# Designing a nanobody against a DUF4219 domain-containing protein

The target was a DUF4219 domain-containing protein from Pentapetalae.

Target sequence: MATGNTQTTIPKLFKDNYDHWCIQMRALLGAQDAMDMVEDGYEESTSKQTEATMTDTRRKIIQSDRKKDCKAKSILYQGPDEATFEIIAPLKTSKEVWETLHKTYRGVDKVEGIRL

Starting nanobody, numbered sequentially rather than by an antibody scheme: QVQLQESGGGLVQAGGSLRLSCAASGNTDGIRFMGWYRQAPGKERELVAGIAEDGIPRYADSVKGRFTISRDNAKNTVYLQMNSLKPEDTAVYYCAVMIEVDPDIFRIERYWGQGTQVTVSS

Backbone model:
Amino acid sequence: MATGNTQTTIPKLFKDNYDHWCIQMRALLGAQDAMDMVEDGYEESTSKQTEATMTDTRRKIIQSDRKKDCKAKSILYQGPDEATFEIIAPLKTSKEVWETLHKTYRGVDKVEGIRL
Amino acid sequence: QVQLQESGGGLVQAGGSLRLSCAASGNTDGIRFMGWYRQAPGKERELVAGIAEDGIPRYADSVKGRFTISRDNAKNTVYLQMNSLKPEDTAVYYCAVMIEVDPDIFRIERYWGQGTQVTVSS
């Protein structure tokens, strides 16, 4: 177990390394306390009316969740190539990014698995 | 409906600099992404640099360290500072925005600027 993990390079995502890339990304996101955000998501307000009527406590929770989600997205943005980034760039949450990357690369993995 | 006003292109010697600007006006609520794409003759249009609603940038590998994207949210304007320009950067540069047009179903539409020519001579 590494005690001085100082990884500064985000692994690149290719057609044939998705499973290995996911293992590395889970470790990185876990080290940033962000993997739960990526897998479970958070309750995001989608309307101005809902935000205007919420309590101060709930507002602070949502703001904290947004910051954690932004950290997760900043890490996830660095792996994919340019074409894949275009697909994920408009997505609101890191959970959506993660799930979309899975869908994007699962088909390539399935095709190669069949041929094996 | 969104209008995009681009500026800043032109002809420059290799090693020079240019700054592109793109201002979005009209119905700008819901802009989730602003960025710059480029298309050289005979090539596909490709992302150069973009910046998400939360301010997180992403650069193409070919421009990292040379180009800087920034965004002024109050003006709905995105800027691309292009330094150390190379002849390979010659292309028509397009501003693009991605807008969430229906938050209930997360429907995104993309709008393009008219493009501005950047020519880098050796």
């Amino acid at each position: 177990m590494a005690t001085g993990n100082t990884q500064t390079t985000i692994p690149k995502l290719f057609k044939d390394n998705y499973d290995h890339w996911c293992i590395q990304m889970r470790a990185l996101l876990g080290a940033q306390d962000a993997m739960d955000m990526v897998e479970d998501g958070y309750e995001e307000s989608t309307s101005k009316q809902t935000e205007a009527t919420m309590t101060d406590t709930r507002r602070k929770i949502i703001q904290s969740d947004r910051k954690k989600d932004c950290k997760a997205k900043s890490i996830l943005y660095q792996g994919p190539d340019e074409a894949t980034f275009e697909i994920i760039a408009p997505l609101k949450t890191s959970k959506e990014v993660w799930e979309t990357l899975h869908k994007t690369y699962r088909g390539v993995d399935k095709v190669e698995g069949i041929r094996l | 409906q969104v209008q995009l006003q681009e500026s800043g292109g032109g002809l420059v010697q290799a090693g020079g600099s240019l700054r592109l600007s793109c201002a979005a006006s009209g119905n700008t609520d819901g802009i989730r992404f602003m960025g710059w794409y480029r298309q050289a003759p005979g090539k596909e249009r490709e992302l150069v640099a973009g910046i998400a609603e939360d301010g997180i940038p992403r650069y193409a590998d070919s421009v990292k360290g040379r180009f800087t994207i920034s965004r002024d949210n109050a003006k709905n304007t995105v800027y691309l500072q292009m330094n150390s320009l190379k002849p390979e950067d010659t292309a028509v540069y397009y501003c693009a925005v991605m807008i969430e047009v229906d938050p209930d179903i997360f429907r995104i539409e993309r709008y393009w600027g008219q493009g501005t020519q950047v020519t880098v001579s050796s």

The structures and all effects on binding described here are a model's predictions, not measurements.

## The helical face and the region around P90

The first mutant carried I56A in the nanobody's CDR2, where the isoleucine lay against target S74 and Y77. It was predicted to bind more weakly than the starting design, and no reliable binding mode emerged. Alanine was probably too short to cover this helical surface.

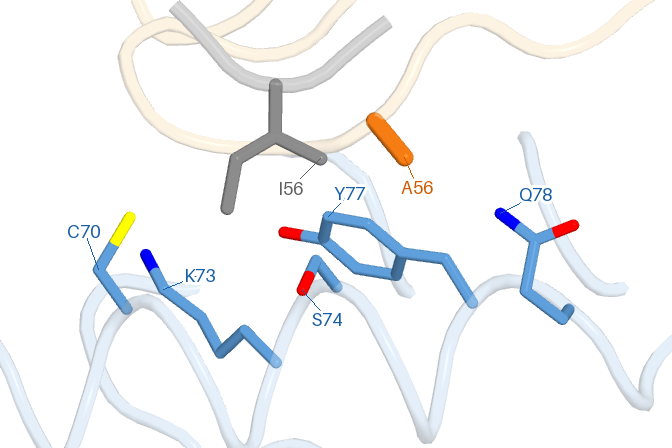
I56A near target S74 and Y77, with the old side chain in gray, the new one in orange and target residues in blue. Each close-up shows one of several predicted models, with close polar atoms joined by dashes; a bond that most other predictions lack is treated as absent in the text.

In CDR3, R110P replaced an arginine that formed a salt bridge with target E86. The result was a predicted loss, with the complex left uncertain. Proline cannot supply the positive charge and also restricts the backbone, and either could have mattered.

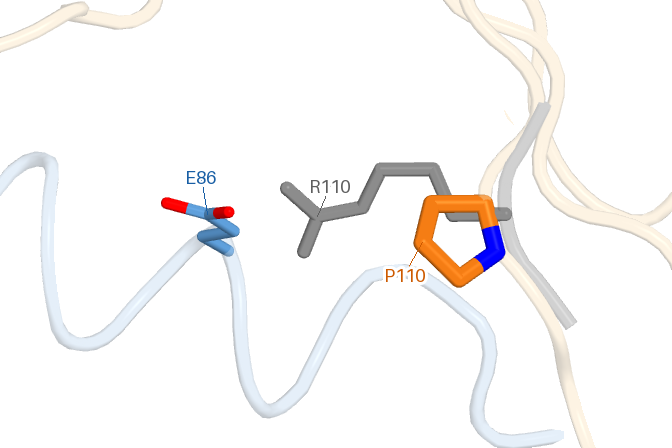
R110P beside target E86.

F33R changed a CDR1 phenylalanine that rested on target F85 and A89. This mutant underperformed in silico and could not be placed with confidence. Burying a charge against nonpolar side chains is costly, which likely made arginine a poor substitute for the ring.

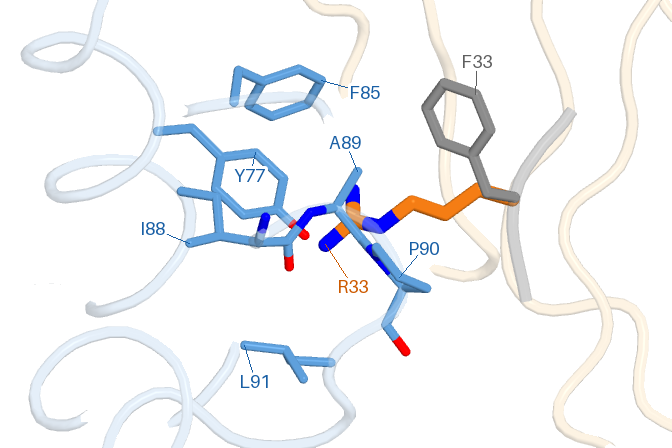
F33R with target Y77, F85, A89 and P90.

I56L exchanged the isoleucine touching target S74 and Y77 for its isomer. The substitution was expected to reduce affinity, and the binding mode became uncertain. Leucine is similarly hydrophobic but branches one carbon farther from the backbone, so shape seemed to matter along with size.

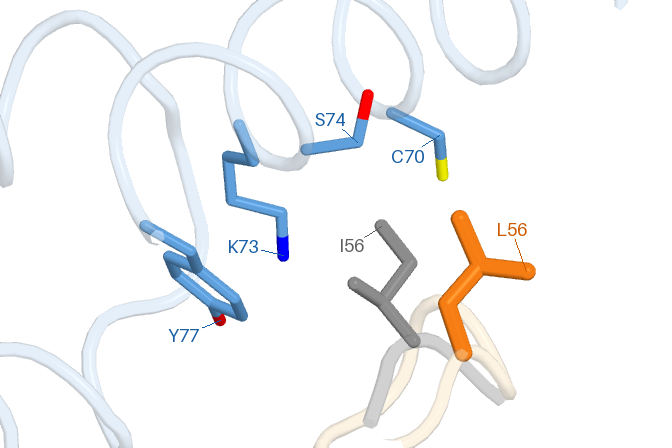
I56L with target C70, K73, S74 and Y77.

R110F put an aromatic ring in place of the arginine paired with target E86. It was predicted to destabilize the complex, for which no dependable arrangement was found. Phenylalanine leaves the backbone freer than proline does, so the missing charge was the simpler explanation for both mutants.

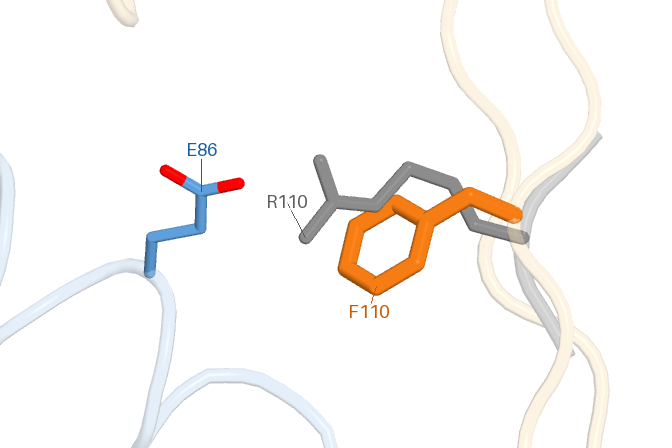
R110F beside target E86.

The CDR3 substitution M98H altered a methionine in contact with target P90. A predicted loss followed, again without a trustworthy model of the complex. Flexible, nonpolar methionine may have fitted around the proline ring more easily than a rigid, polar imidazole could.

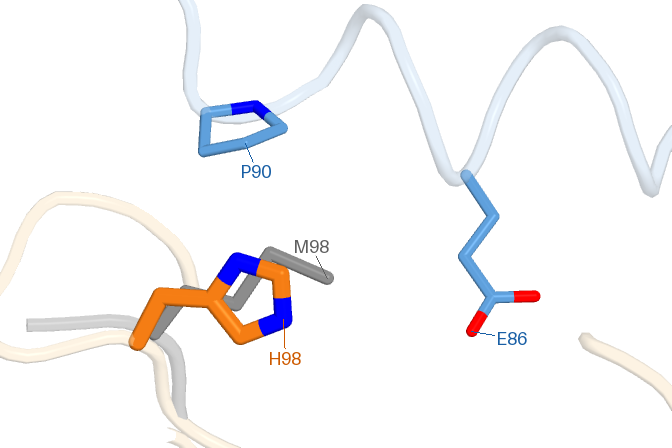
M98H near target E86 and P90.

## CDR2 and the charged side chains

A52W enlarged a CDR2 alanine that touched target Y77. The mutant was predicted to bind more weakly and had no well-defined position on the target. With even a methyl group reaching the tyrosine, there was probably little room for an indole.

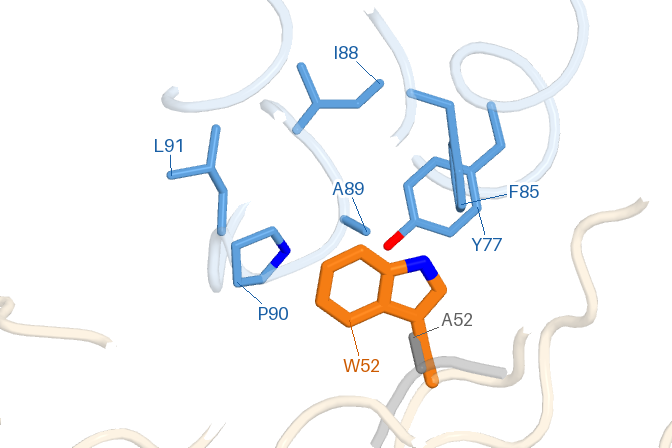
A52W with target Y77, F85 and A89.

Binder R58 donated hydrogen bonds to the backbone of target Y77 and P80 and lay against F85. Replacing it, in R58I, was expected to reduce affinity. The model gave no convincing complex, plausibly because isoleucine is shorter and its side chain cannot form hydrogen bonds.

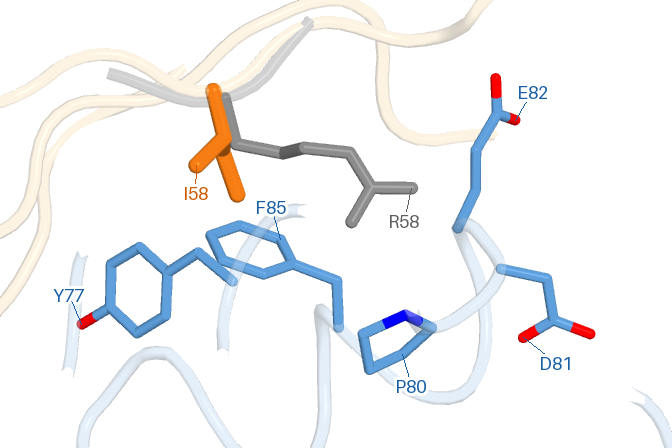
R58I with target Y77, P80 and F85.

D54E lengthened the CDR2 aspartate that formed a salt bridge with target K73. This mutant outperformed the starting design in silico and became the best design so far. E54 kept the salt bridge and also touched target C70. The extra methylene presumably let it cover more of the helix while retaining the charge pair.

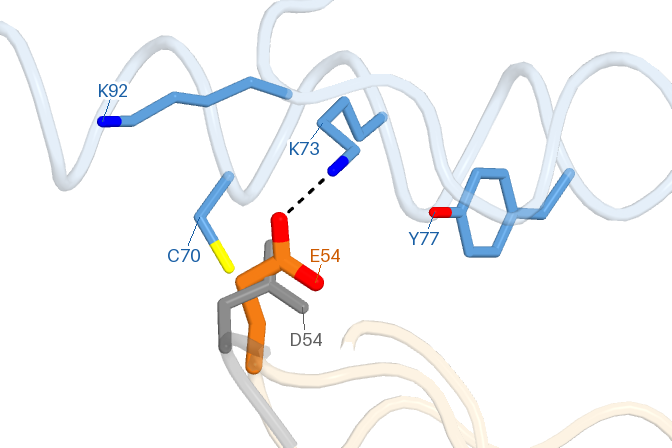
D54E with target C70, K73 and Y77.

With E54 in place, R110Y substituted tyrosine for the arginine bridging to target E86. The predicted loss was large, and the binding mode was unresolved. Tyrosine can donate a hydrogen bond, but a neutral hydroxyl apparently could not stand in for a positive charge.

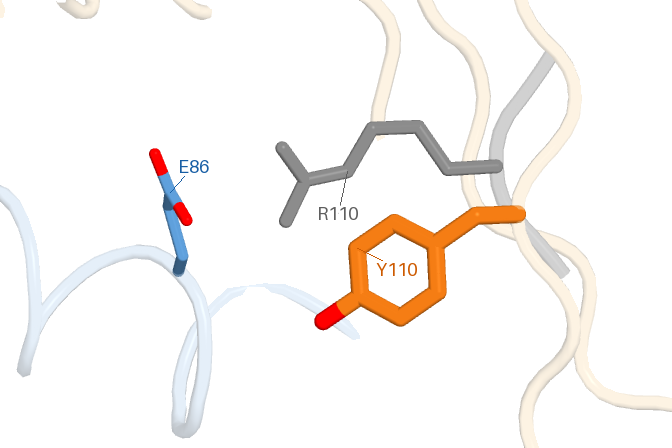
R110Y beside target E86.

R32L removed a CDR1 arginine that contacted target P90 and K92, close to the lysine's own positive charge. It was predicted to bind much more weakly than the best design so far, and no reliable complex was obtained. Any relief of repulsion seemed to be outweighed, perhaps by losing arginine's reach and its capacity for hydrogen bonding.

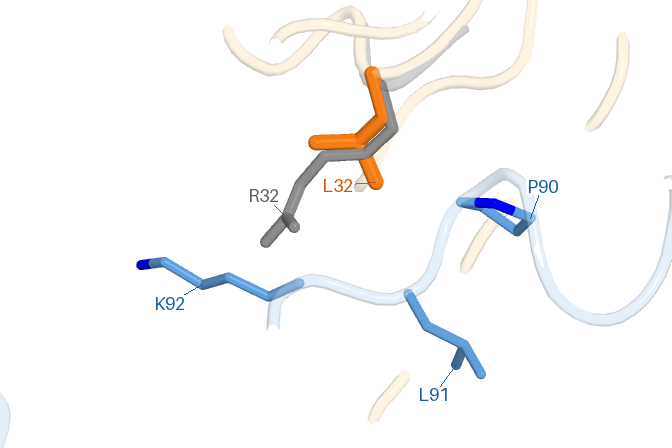
R32L with target P90, L91 and K92.

## The CDR2 strand and CDR3

P57T replaced a CDR2 proline that only grazed target Q78. The substitution was predicted to stabilize the complex and was carried forward alongside D54E. T57 made a backbone hydrogen bond to Q78, while binder F33 and R58 gained contact with target Y77, and binder M98 with target A89. Proline lacks an amide hydrogen and limits backbone geometry, so its removal may have let the strand settle against the helix. The benefit need not have come from threonine's side chain.

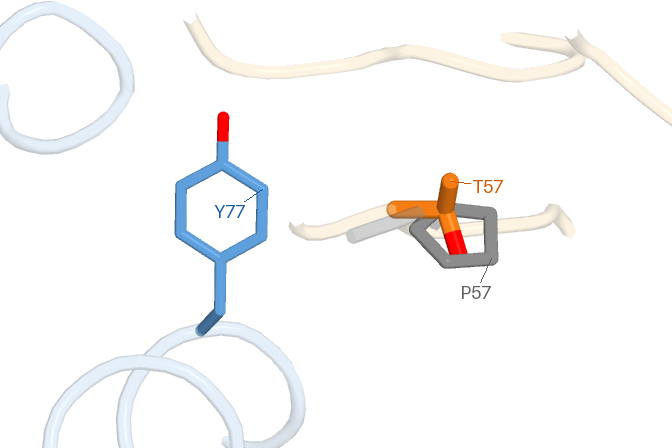
P57T near target Y77.

R58M was made in this new background, where the arginine hydrogen-bonded to the backbone of target Y77 and P80 and leaned on Y77 and F85. It was expected to reduce affinity sharply. M58 retained only the F85 contact. Binder F33 also lost target Y77, and framework residue L47 lost its backbone hydrogen bond and packing with target E82. A long, flexible side chain was apparently insufficient without the guanidinium group.

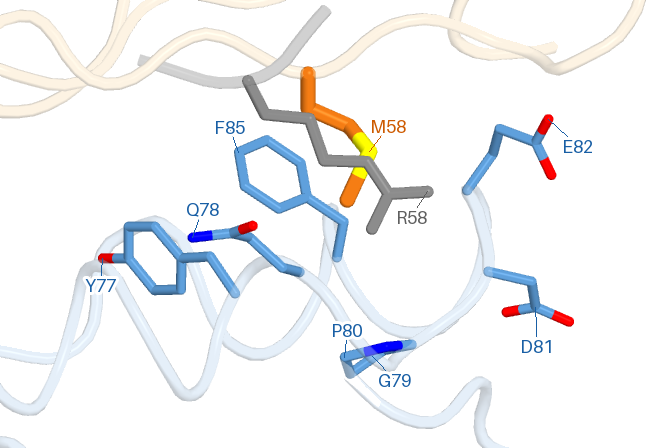
R58M with target Y77, P80, E82 and F85.

I56Y introduced a ring where isoleucine now spanned target C70, K73, S74 and Y77. The mutant underperformed the best design so far by a wide margin in silico. The nanobody shifted, bringing Y56 against target Y77, Q78 and F85. Binder E54 gained a hydrogen bond to Y77 and binder R58 a salt bridge with E82, but the F33 contact with Y77 and the backbone hydrogen bonds of L47 and T57 disappeared. New polar contacts did not appear to compensate for the disturbed fit. Together with alanine and leucine, tyrosine suggested a site closely matched to isoleucine.

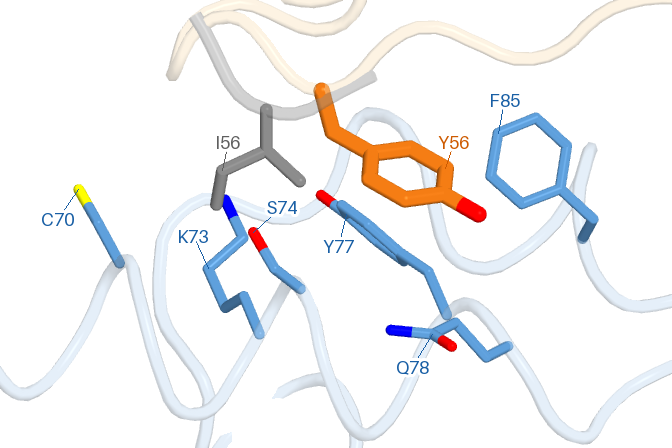
I56Y with target C70, K73, S74, Y77, Q78 and F85.

In CDR3, I108L moved the branch point of a side chain resting on target P90. This brought a large predicted loss. L108 still touched P90, yet binder F33 and R58 lost their packing against target Y77, and binder T57 its hydrogen bond to Q78. The local contact did not explain the result, though the altered shape may have nudged the nanobody enough to loosen other regions.

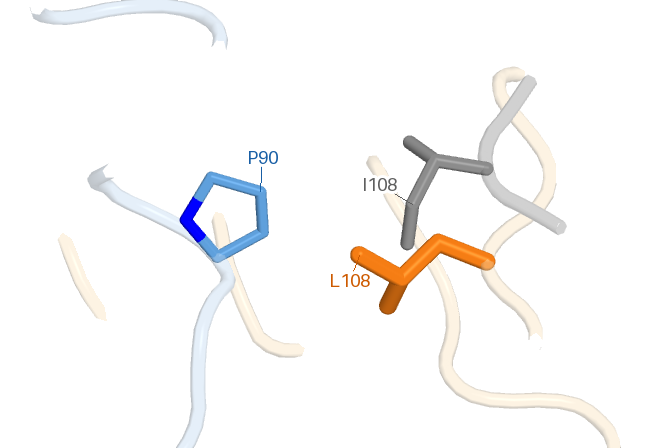
I108L beside target P90.

R58Y placed tyrosine where arginine gripped the backbone of target Y77 and P80 and contacted Y77 and F85. The substitution was predicted to destabilize the complex severely. Y58 kept only F85, and contacts of binder F33 with Y77, E54 with K73 and T57 with Q78 were lost. As with isoleucine and methionine, the likely deficit was the guanidinium group, which can donate several hydrogen bonds at once.

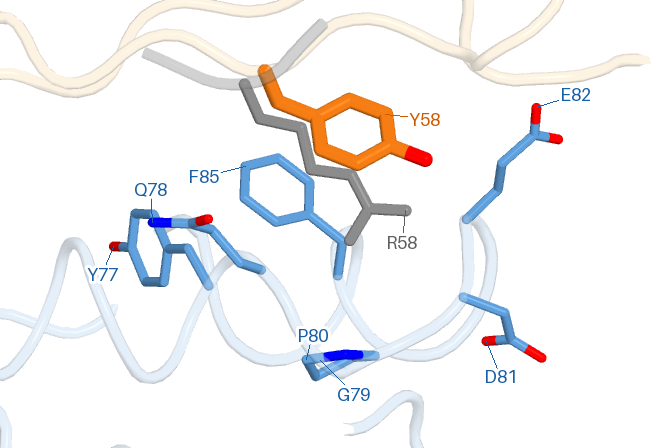
R58Y with target Y77, Q78, P80 and F85.

I105P changed a CDR3 isoleucine that had no persistent contact with the target. The mutant was predicted to bind more tightly than the best design so far, and the substitution was kept. P105 made no persistent contact either, but neighboring F106 recovered the contact with target L91 seen in the starting design. Proline may have stiffened the loop in a shape that presented the phenylalanine well.

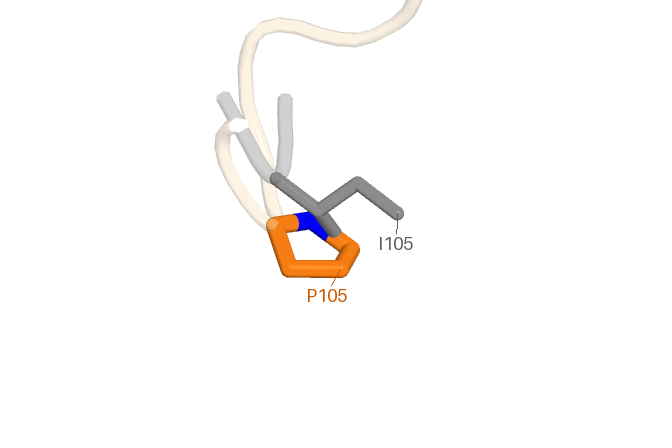
I105P, with no target residue close enough to be drawn.

## What the target wants from a binder

The best design overall combined D54E, P57T and I105P. It was predicted to bind much more tightly than the starting nanobody, with a confidently modelled interface.

Final sequence: QVQLQESGGGLVQAGGSLRLSCAASGNTDGIRFMGWYRQAPGKERELVAGIAEEGITRYADSVKGRFTISRDNAKNTVYLQMNSLKPEDTAVYYCAVMIEVDPDPFRIERYWGQGTQVTVSS

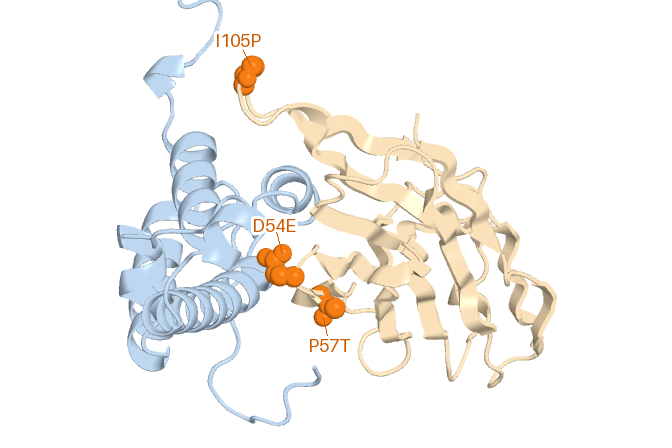
The final complex, with the target in pale blue, the nanobody in pale orange and the side chains that differ from the start as orange spheres.

The predictions favor a closely fitted nonpolar surface over target Y77, F85, A89 and P90. In the binder, this means an aromatic F33, a small A52, a flexible M98 and isoleucine at positions 56 and 108. F106 extends that surface to target L91, while framework residues Y37 and L47 meet E86 and E82, although these three binder residues were not varied.

The favored polar anchors are binder E54 opposite target K73, R110 opposite E86 and R58 against the backbone of Y77 and P80. Binder R32 is also preferred despite nearby lysines, and in the final model it hydrogen-bonded to the backbone of target P90 and L91. Backbone behavior appears to count too, with threonine favored over proline at binder position 57, beside target Q78, and proline favored at 105, away from the target.

The predictions argue against neutral replacements for these arginines, a charge at binder position 33, histidine at 98 and bulky rings at 52 or 56. Even exchanging isoleucine for leucine was disfavored at both 56 and 108, suggesting that this target needs the shape of a side chain matched as closely as its chemistry.